# Design review: a helical minibinder for DNA polymerase III subunit tau

The starting design is a 91-residue minibinder that rests its second and fourth helices against a largely helical patch of bacterial DNA polymerase III subunit tau. All structures and binding changes described here are computational predictions, not experimental observations.

Target sequence: MRGAGSTPYRLGRGCTRLWLVPFEAIFGQAAAVGTLEQMLRAGRVHHALRFEGIEGVGKEMAAMAFAQALVCTAGNPTGCGGCSACERAVTMGEGVPSVPLHPDVIFVERGLYPPEVLGRTRPEAQELSVDQIRTVVLERAAFPPHEGKARIYIVRRAEELSISAANALLKTLEEPGRNTYFVLLVSRPARLLSTIRSRTLRVRFAPLGDDVLRKILASHGISSEEVERVIPLCAGSATAALELADAHASEQREAFVRQALEALQSKDSAAALAFADSQGRDKAVVRLHLGALAVHFARQAREAVLRQELSARQFALRHELVLQAISDVERNASPVLAIENMMLRLRAETG

Starting design: MSKKEEKNEITREDIKQFLEYQAKNDRLLSKVMKNDAVEEMKEFLKESKEYIDEELEDYPNLRKLFMSSFEEYKELYDKLIKLNKKRKKNQ

Backbone model:
């Protein structure tokens, strides 16, 4: 059972399966989870809920658990976790868009759907469009849920609704029809349109305490030293903490910096070219790696300034050469050639 | 959620803005190292202080984060100006 590609209590990047989650897997939100479970057990679920809290505190996990409970066919008010509906409600498809496999659990989010699906010529840039609300939400309103139990719309980053999109949604939020539910995820409630706020019942998600963050980070295999480094930087957000502590991405960035510095120190001038040639051609990855090198040289420049060392100018010049390479990659220069030119210039300026 | 609780939170977007603030300071530090953009640096320090004092007044945790970094960079810039004068004197 365990390890057969199903790990219901683990987060996995690039995994096509989310864990099969009862509410118990949501750390540090006992009040919010308790409120949701009470609604479900009592059979008195408000049709339009607003989950409010900073990003990365479990709002989406709670929305997925709530959707699972609503579509469960096995008679468990909080979701059995084992029926086909429960499994599909929390399993994400690999296609575009990546959405739950259950046809009655529907994501709404700025930029989620390709523009041709929405009848648009360009992707949604800064706002969740009225086109998405009409296509994804309003067109379904004429029909019952596909599997008959419930239909749940999970609106991610609901504060990004345009005024037109919000207006189009108002009637449905007031009277969504039988067995239809809305869960709006909101990280910046002050930016949420007041017309939407007045039509939704608030469920508050608190920032996570340090002890809860330690548990979450430890469960992801992050060392105690790294955990203590990132906790003060994440302000109660598990997502922010996990991104800062991503050991694999951090290790790859550290290796890039180390190898670049080794190539610069080599007496063999071909080492710089070999280093550049060994790098991948993925523009996004190269940009992140160059960013790490820029941070390295900026730190050296700052330290030299604090110590009043004349070498500060040399480190500042190195920093600028890396920034130039980043700019070149952003302008669609070949990543290998941008790194190659950067390395040659770094060697010439330090020689 | 109370207005006070909302204003105490630091979001992922706030963290991104803070990191961009630090990156801009690092870029300016490098330019000022070459006696370039000194007036741009002075203007950015002024704008940063005004932003922290005025726009972050009601966000105490975020304000503390930006203020700490502002003070660190202000010290760096002061030391850098001194270092630049030392280089000019030795020419």
């Amino acid at each position: 059972m365990r390890g057969a590609g199903s790990t219901p209590y683990r987060l996995g990047r690039g995994c096509t399966r989310l864990w099969l989650v009862p509410f118990e897997a949501i750390f540090g939100q006992a009040a919010a989870v308790g409120t949701l479970e009470q609604m479900l057990r009592a059979g008195r679920v408000h049709h339009a809920l607003r989950f409010e809290g900073i990003e990365g505190v479990g709002k989406e996990m709670a929305a997925m658990a709530f959707a699972q409970a609503l579509v469960c066919t096995a008679g468990n008010p909080t979701g059995c976790g084992g029926c086909s509906a429960c499994e599909r409600a929390v399993t994400m498809g690999e296609g575009v868009p990546s959405v739950p496999l259950h046809p009655d659990v529907i994501f709404v989010e700025r930029g989620l759907y390709p523009p041709e699906v929405l009848g648009r010529t360009r992707p949604e840039a800064q706002e969740l469009s009225v086109d998405q609300i009409r296509t994804v939400v309003l067109e379904r309103a004429a029909f019952p849920p596909h599997e008959g139990k419930a239909r749940i719309y999970i609106v991610r980053r609901a504060e990004e609704l345009s005024i037109s999109a919000a207006n189009a949604l108002l009637k449905t939020l007031e009277e969504p029809g039988r067995n239809t539910y809305f869960v709006l995820l909101v990280s910046r409630p002050a930016r949420l349109l007041s017309t939407i706020r007045s039509r939704t019942l608030r469920v508050r998600f608190a920032p996570l305490g340090d002890d809860v963050l330690r548990k979450i980070l430890a469960s992801h295999g992050i060392s105690s030293e790294e955990v203590e480094r990132v906790i003060p930087l994440c302000a109660g957000s598990a997502t922010a903490a996990l991104e800062l502590a991503d050991a694999h991405a951090s290790e790859q960035r550290e290796a890039f910096v180390r190898q670049a510095l080794e190539a610069l120190q080599s007496k063999d001038s071909a080492a710089a070219l070999a280093f550049a040639d060994s790098q991948g051609r993925d523009k996004a990855v190269v940009r992140l790696h160059l960013g790490a090198l820029a941070v390295h040289f900026a730190r050296q420049a700052r330290e030299a300034v604090l110590r009043q060392e004349l070498s500060a100018r040399q480190f500042a010049l190195r920093h600028e050469l890396v920034l130039q390479a980043i700019s070149d990659v952003e302008r669609n220069a070949s990543p290998v050639l941008a790194i190659e030119n950067m390395m040659l210039r770094l060697r010439a300026e330090t020689g | 959620m109370s207005k006070k609780e909302e204003k105490n939170e630091i979001t992922r977007e706030d963290i991104k803005q803070f990191l961009e603030y630090q990156a801009k300071n690092d870029r300016l530090l490098s330019k000022v190292m070459k006696n370039d953009a000194v007036e741009e640096m002075k203007e950015f320090l002024k704008e940063s202080k005004e932003y922290i004092d005025e726009e972050l007044e009601d966000y105490p945790n975020l304000r503390k984060l930006f203020m700490s970094s502002f003070e660190e960079y202000k010290e760096l810039y002061d030391k850098l100006i001194k270092l630049n004068k030392k280089r000019k004197k030795n020419q």

On binder helix 2, D26 and K34 form salt bridges with target R302 and E320, respectively. Between them, binder R27, L29, S30 and M33 line the interface. Helix 4 sets Y73, L76, K79, L80 and L83 along the target stretch from R302 to E309, while binder R87 sits close to a like charge, target R313.

Each design is made from, and compared with, the current lead, which at first is the starting design.

## Design 1: S30D and L80M

Binder S30 touches target A316 and E320 and hydrogen-bonds to H319, while binder L80 touches target V305. With both mutations installed, the design is predicted to be an inferior binder.

The variant has no reliable pose. An aspartate beside target E320 could be repelled, but its effect cannot be separated from that of L80M. Neither mutation is kept.

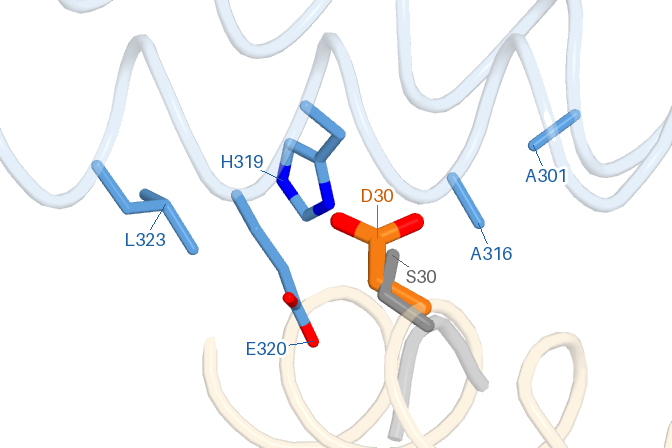
S30D overlaid on the earlier pose, with the old side chain gray, the new one orange, and target residues including A316, H319 and E320 blue. These views use one predicted model apiece and draw its polar contacts as dashes; the text follows the consensus of the predictions, so the two can differ.

## Design 2: E6K and E9I

Binder E6, in helix 1, and E9, in the following loop, have no lasting contact with the target. In a word, the predicted effect is neutral.

The pose shifts, but neither new side chain finds a steady partner, which may be why removing two negative charges matters so little. The current lead stays.

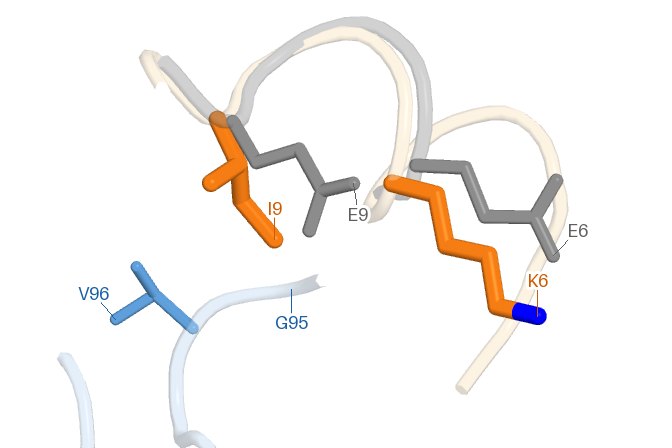
E6K and E9I with target G95 and V96, the old binder overlaid on the new pose.

## Design 3: E6F and E13W

Aromatic side chains replace binder E6 and, in helix 2, E13, neither of which steadily touches the target. Predicted binding trails that of the current lead.

The binder cannot be placed with confidence, and the earlier contacts do not explain the loss. Both mutations are dropped.

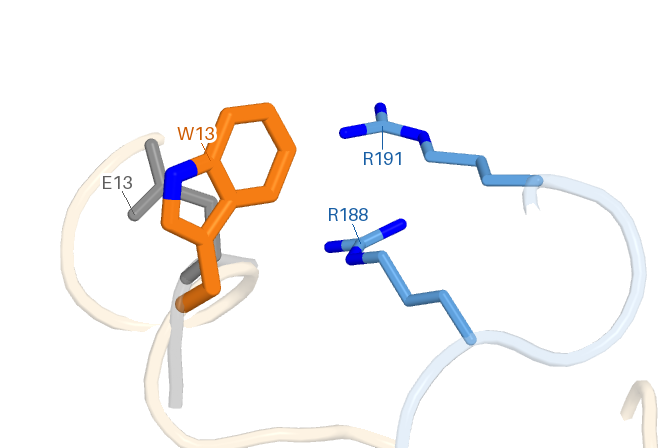
E13W overlaid on the earlier pose, with target R188 and R191.

## Design 4: D26Q and K82Y

Binder D26 lies against target A298 and pairs with R302, while binder K82, in helix 4, only grazes target Q308. Together, the mutations decrease the binder's computed affinity.

No dependable pose emerges. Neutral glutamine cannot keep the salt bridge to target R302, a plausible cause, although K82Y may contribute. Neither is carried forward.

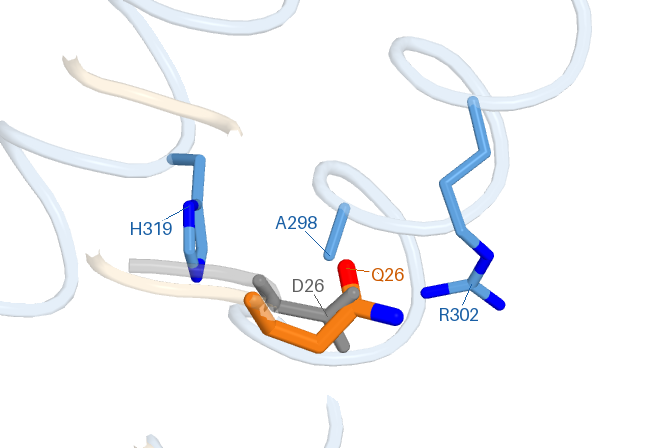
D26Q overlaid on the earlier pose, with target A298, R302 and H319.

## Design 5: K34I

Binder K34 rests against target E320 and forms a salt bridge with it. With isoleucine tried here, binding drops, per the model.

The resulting pose is uncertain. In this background, the nonpolar side chain may gain too little contact to repay the lost charge pair. The starting design remains the current lead.

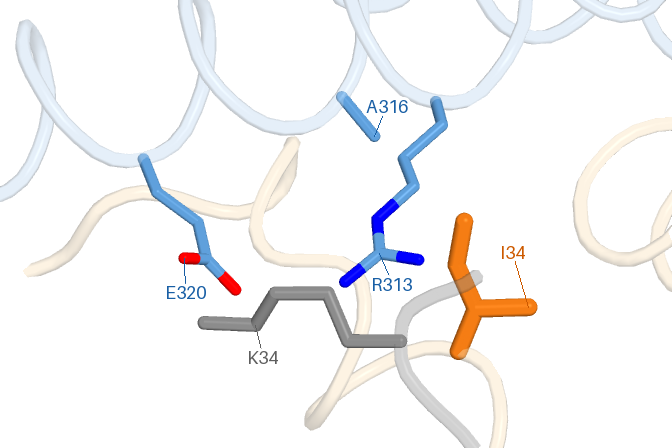
K34I overlaid on the earlier pose, with target R313, A316 and E320.

## Design 6: M33L

Binder M33 reaches from helix 2 to target V305, A312, R313 and A316. With M33L installed, the design is expected to be a far superior binder.

The pose shifts, and L33 keeps target V305, A312 and A316 but no longer leans on R313. Binder L80 also loses its contact with target V305. The gain therefore seems to come from fit: leucine is shorter, branched and less flexible than methionine, and may settle more readily against these small nonpolar side chains. This design becomes the current lead.

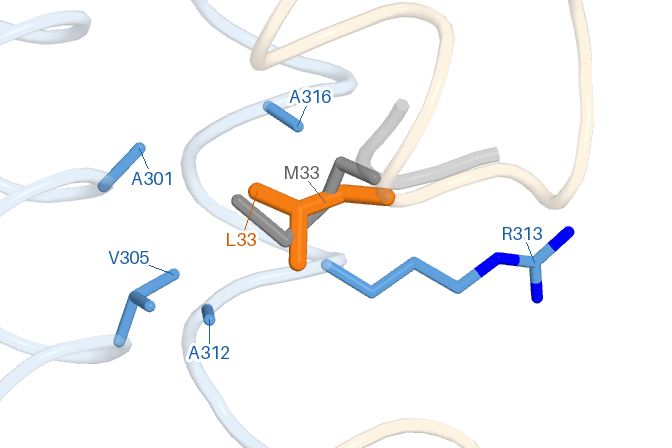
M33L among target A301, V305, A312, R313 and A316.

## Design 7: L29Q

Binder L29, one helical turn from L33, lies against target R302. Summed up briefly, predicted binding is far worse.

There is no trustworthy pose to inspect. Leucine probably covers the nonpolar stem of the arginine, a job poorly suited to a polar amide that needs hydrogen-bond partners. L29 stays.

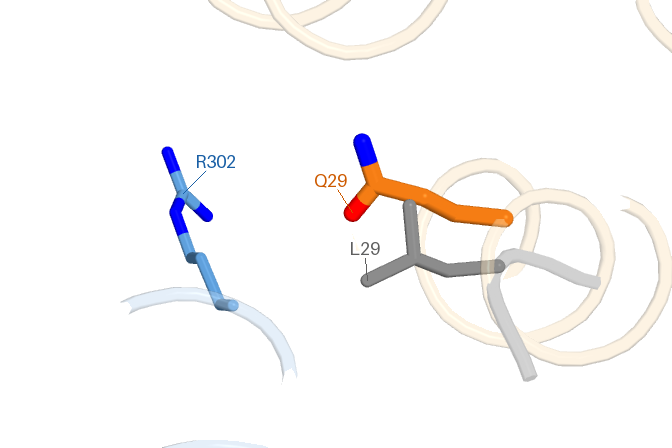
L29Q beside target R302.

## Design 8: L33R and N61V

Binder L33 sits on target V305, A312 and A316, whereas binder N61, in helix 4, has no steady partner on the target. Modelled binding falls far behind that of the current lead.

The model finds no convincing placement. Forcing a long, charged arginine onto a small nonpolar patch is the likelier cause, though N61V is not tested separately. Both are discarded.

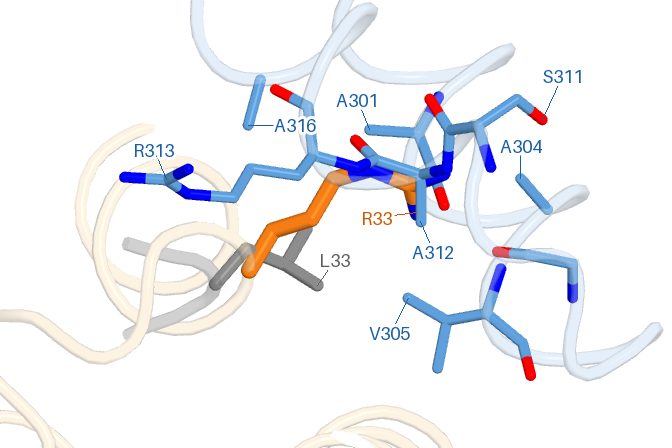
L33R overlaid on the earlier pose, with target residues including V305, A312, R313 and A316.

## Design 9: E6L and K34H

In the current lead, binder E6 has no persistent target contact, while K34 touches target L317 and pairs with E320. The two mutations leave predicted affinity essentially unaltered.

In a shifted pose, L6 remains unengaged. H34 touches target R313, A316, L317 and E320, hydrogen-bonding to E320 and to the backbone of R313 and L317. These contacts may offset the lost salt bridge. The current lead is unchanged.

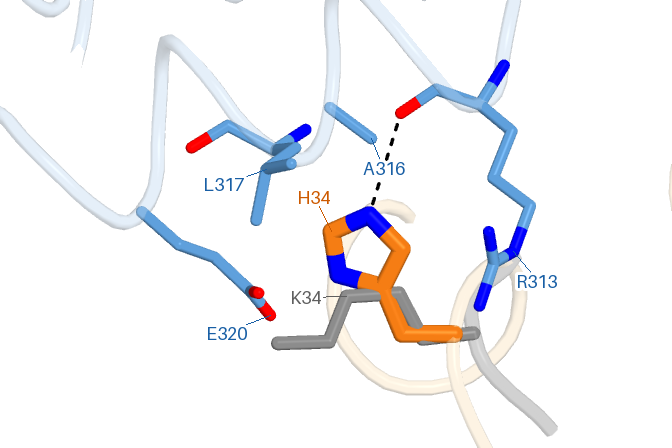
K34H with target R313, A316, L317 and E320, the old binder overlaid on the new pose.

## Design 10: L29E

This mutation puts a negative charge where binder L29 meets target R302. With glutamate tried, binding drops sharply, per the model.

Although a salt bridge looks possible on paper, no reliable pose results. Taken with L29Q, this suggests that the position needs nonpolar surface more than a complementary charge. The mutation is not kept.

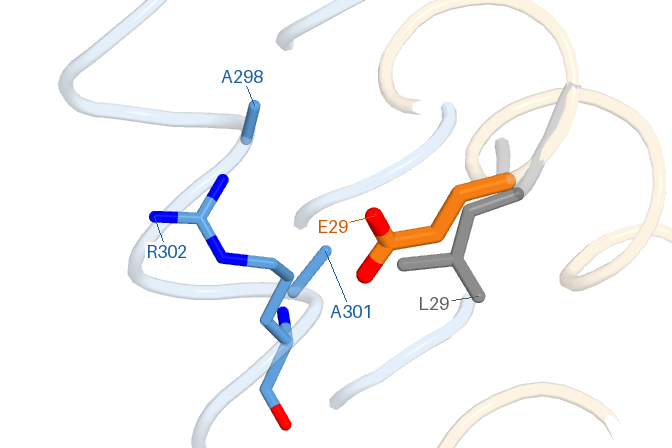
L29E overlaid on the earlier pose, with target A298, A301 and R302.

## Design 11: N90L

Binder N90, at the end of helix 4, just brushes target L310. With N90L in place, the design is predicted to be a superior binder.

L90 still only brushes L310. Elsewhere, binder K34 gains a backbone hydrogen bond to target R313 and loses its packing against E320, though their salt bridge remains. Leucine may suit a nonpolar neighbour better, but so slight a contact does not clearly explain the gain. The current lead now carries M33L and N90L.

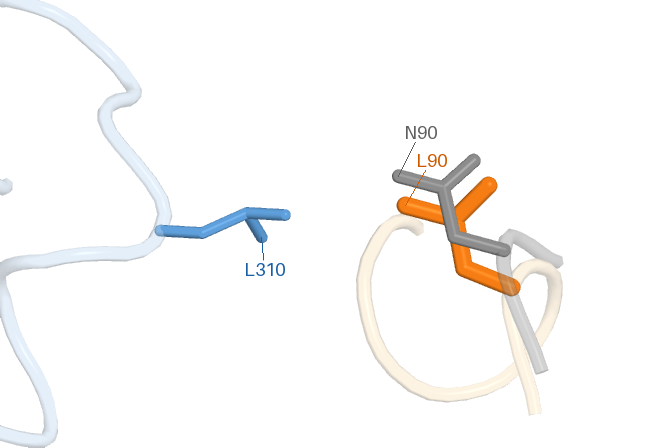
N90L with target L310, the old binder overlaid on the new pose.

## Design 12: Q17E

Binder Q17, in helix 2, makes no sustained contact with the target. The one-word summary of the prediction is neutral.

The pose shifts, and E17 grazes target R13, probably too lightly for the opposite charges to help. Q17E is not carried forward.

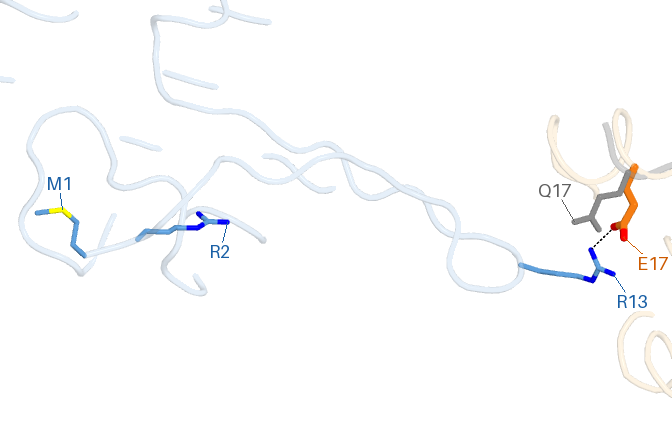
Q17E with target M1, R2 and R13.

## Design 13: K34I and Y73W

Binder K34 touches target L317, pairs with E320 and makes a backbone hydrogen bond to R313. Binder Y73, in helix 4, rests on target R302. Predicted binding by the double mutant surpasses that of the current lead.

The pose shifts. I34 gives up the salt bridge, keeps the backbone bond and lies against target A316, L317 and E320, while W73 stays on target R302. Binder L33 gains a backbone hydrogen bond to target R313, and binder L80 regains target V305.

K34I alone lowers predicted binding in the starting design. Here, neighbouring L33 may seat it differently, or the larger ring of W73 may outweigh its cost; neither mutation can take the credit alone. Both are kept.

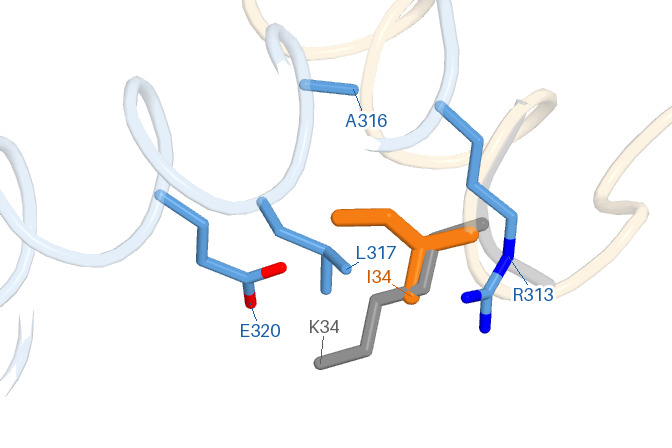
K34I with target R313, A316, L317 and E320, the old binder overlaid on the new pose.

## The combined mutations: M33L, K34I, Y73W and N90L

Design 13 is the best overall, with a confidently modelled interface and far better predicted binding than the start.

Final design: MSKKEEKNEITREDIKQFLEYQAKNDRLLSKVLINDAVEEMKEFLKESKEYIDEELEDYPNLRKLFMSSFEEWKELYDKLIKLNKKRKKLQ

Its modelled interface extends beyond the original patch. Binder E6 forms a salt bridge with target R191, and binder R12 with target E55 and E243. Binder I15 touches target A240 and L244, and binder L65 touches target L233.

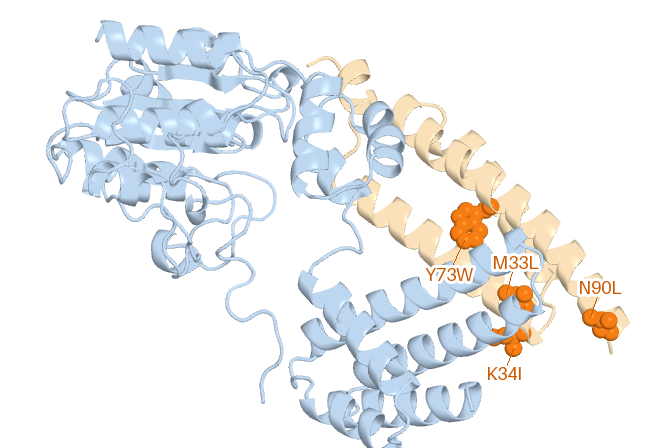
The whole final complex, with the target pale blue, the binder pale orange and the side chains that differ from the start as orange spheres.

## What this target wants

The predictions favor a nonpolar centre on binder helix 2. The clearest evidence is for leucine at 33, against target V305, A312 and A316, and leucine at 29, near target A301 and R302. They also favor keeping binder D26 for target R302 and a small, polar S30 for target H319, although both inferences rest on double mutants.

Binder position 34 appears to depend on context: lysine, histidine and isoleucine are each accommodated in some background, so isoleucine is best kept with L33 and W73. On helix 4, the favored design has an aromatic ring at 73, leucines at 76, 80 and 83 around target V305, and leucine at 90.

The predictions argue against glutamine or glutamate at 29 and, less cleanly, against arginine at 33, aspartate at 30, removing the charge at 26, and paired aromatics at 6 and 13.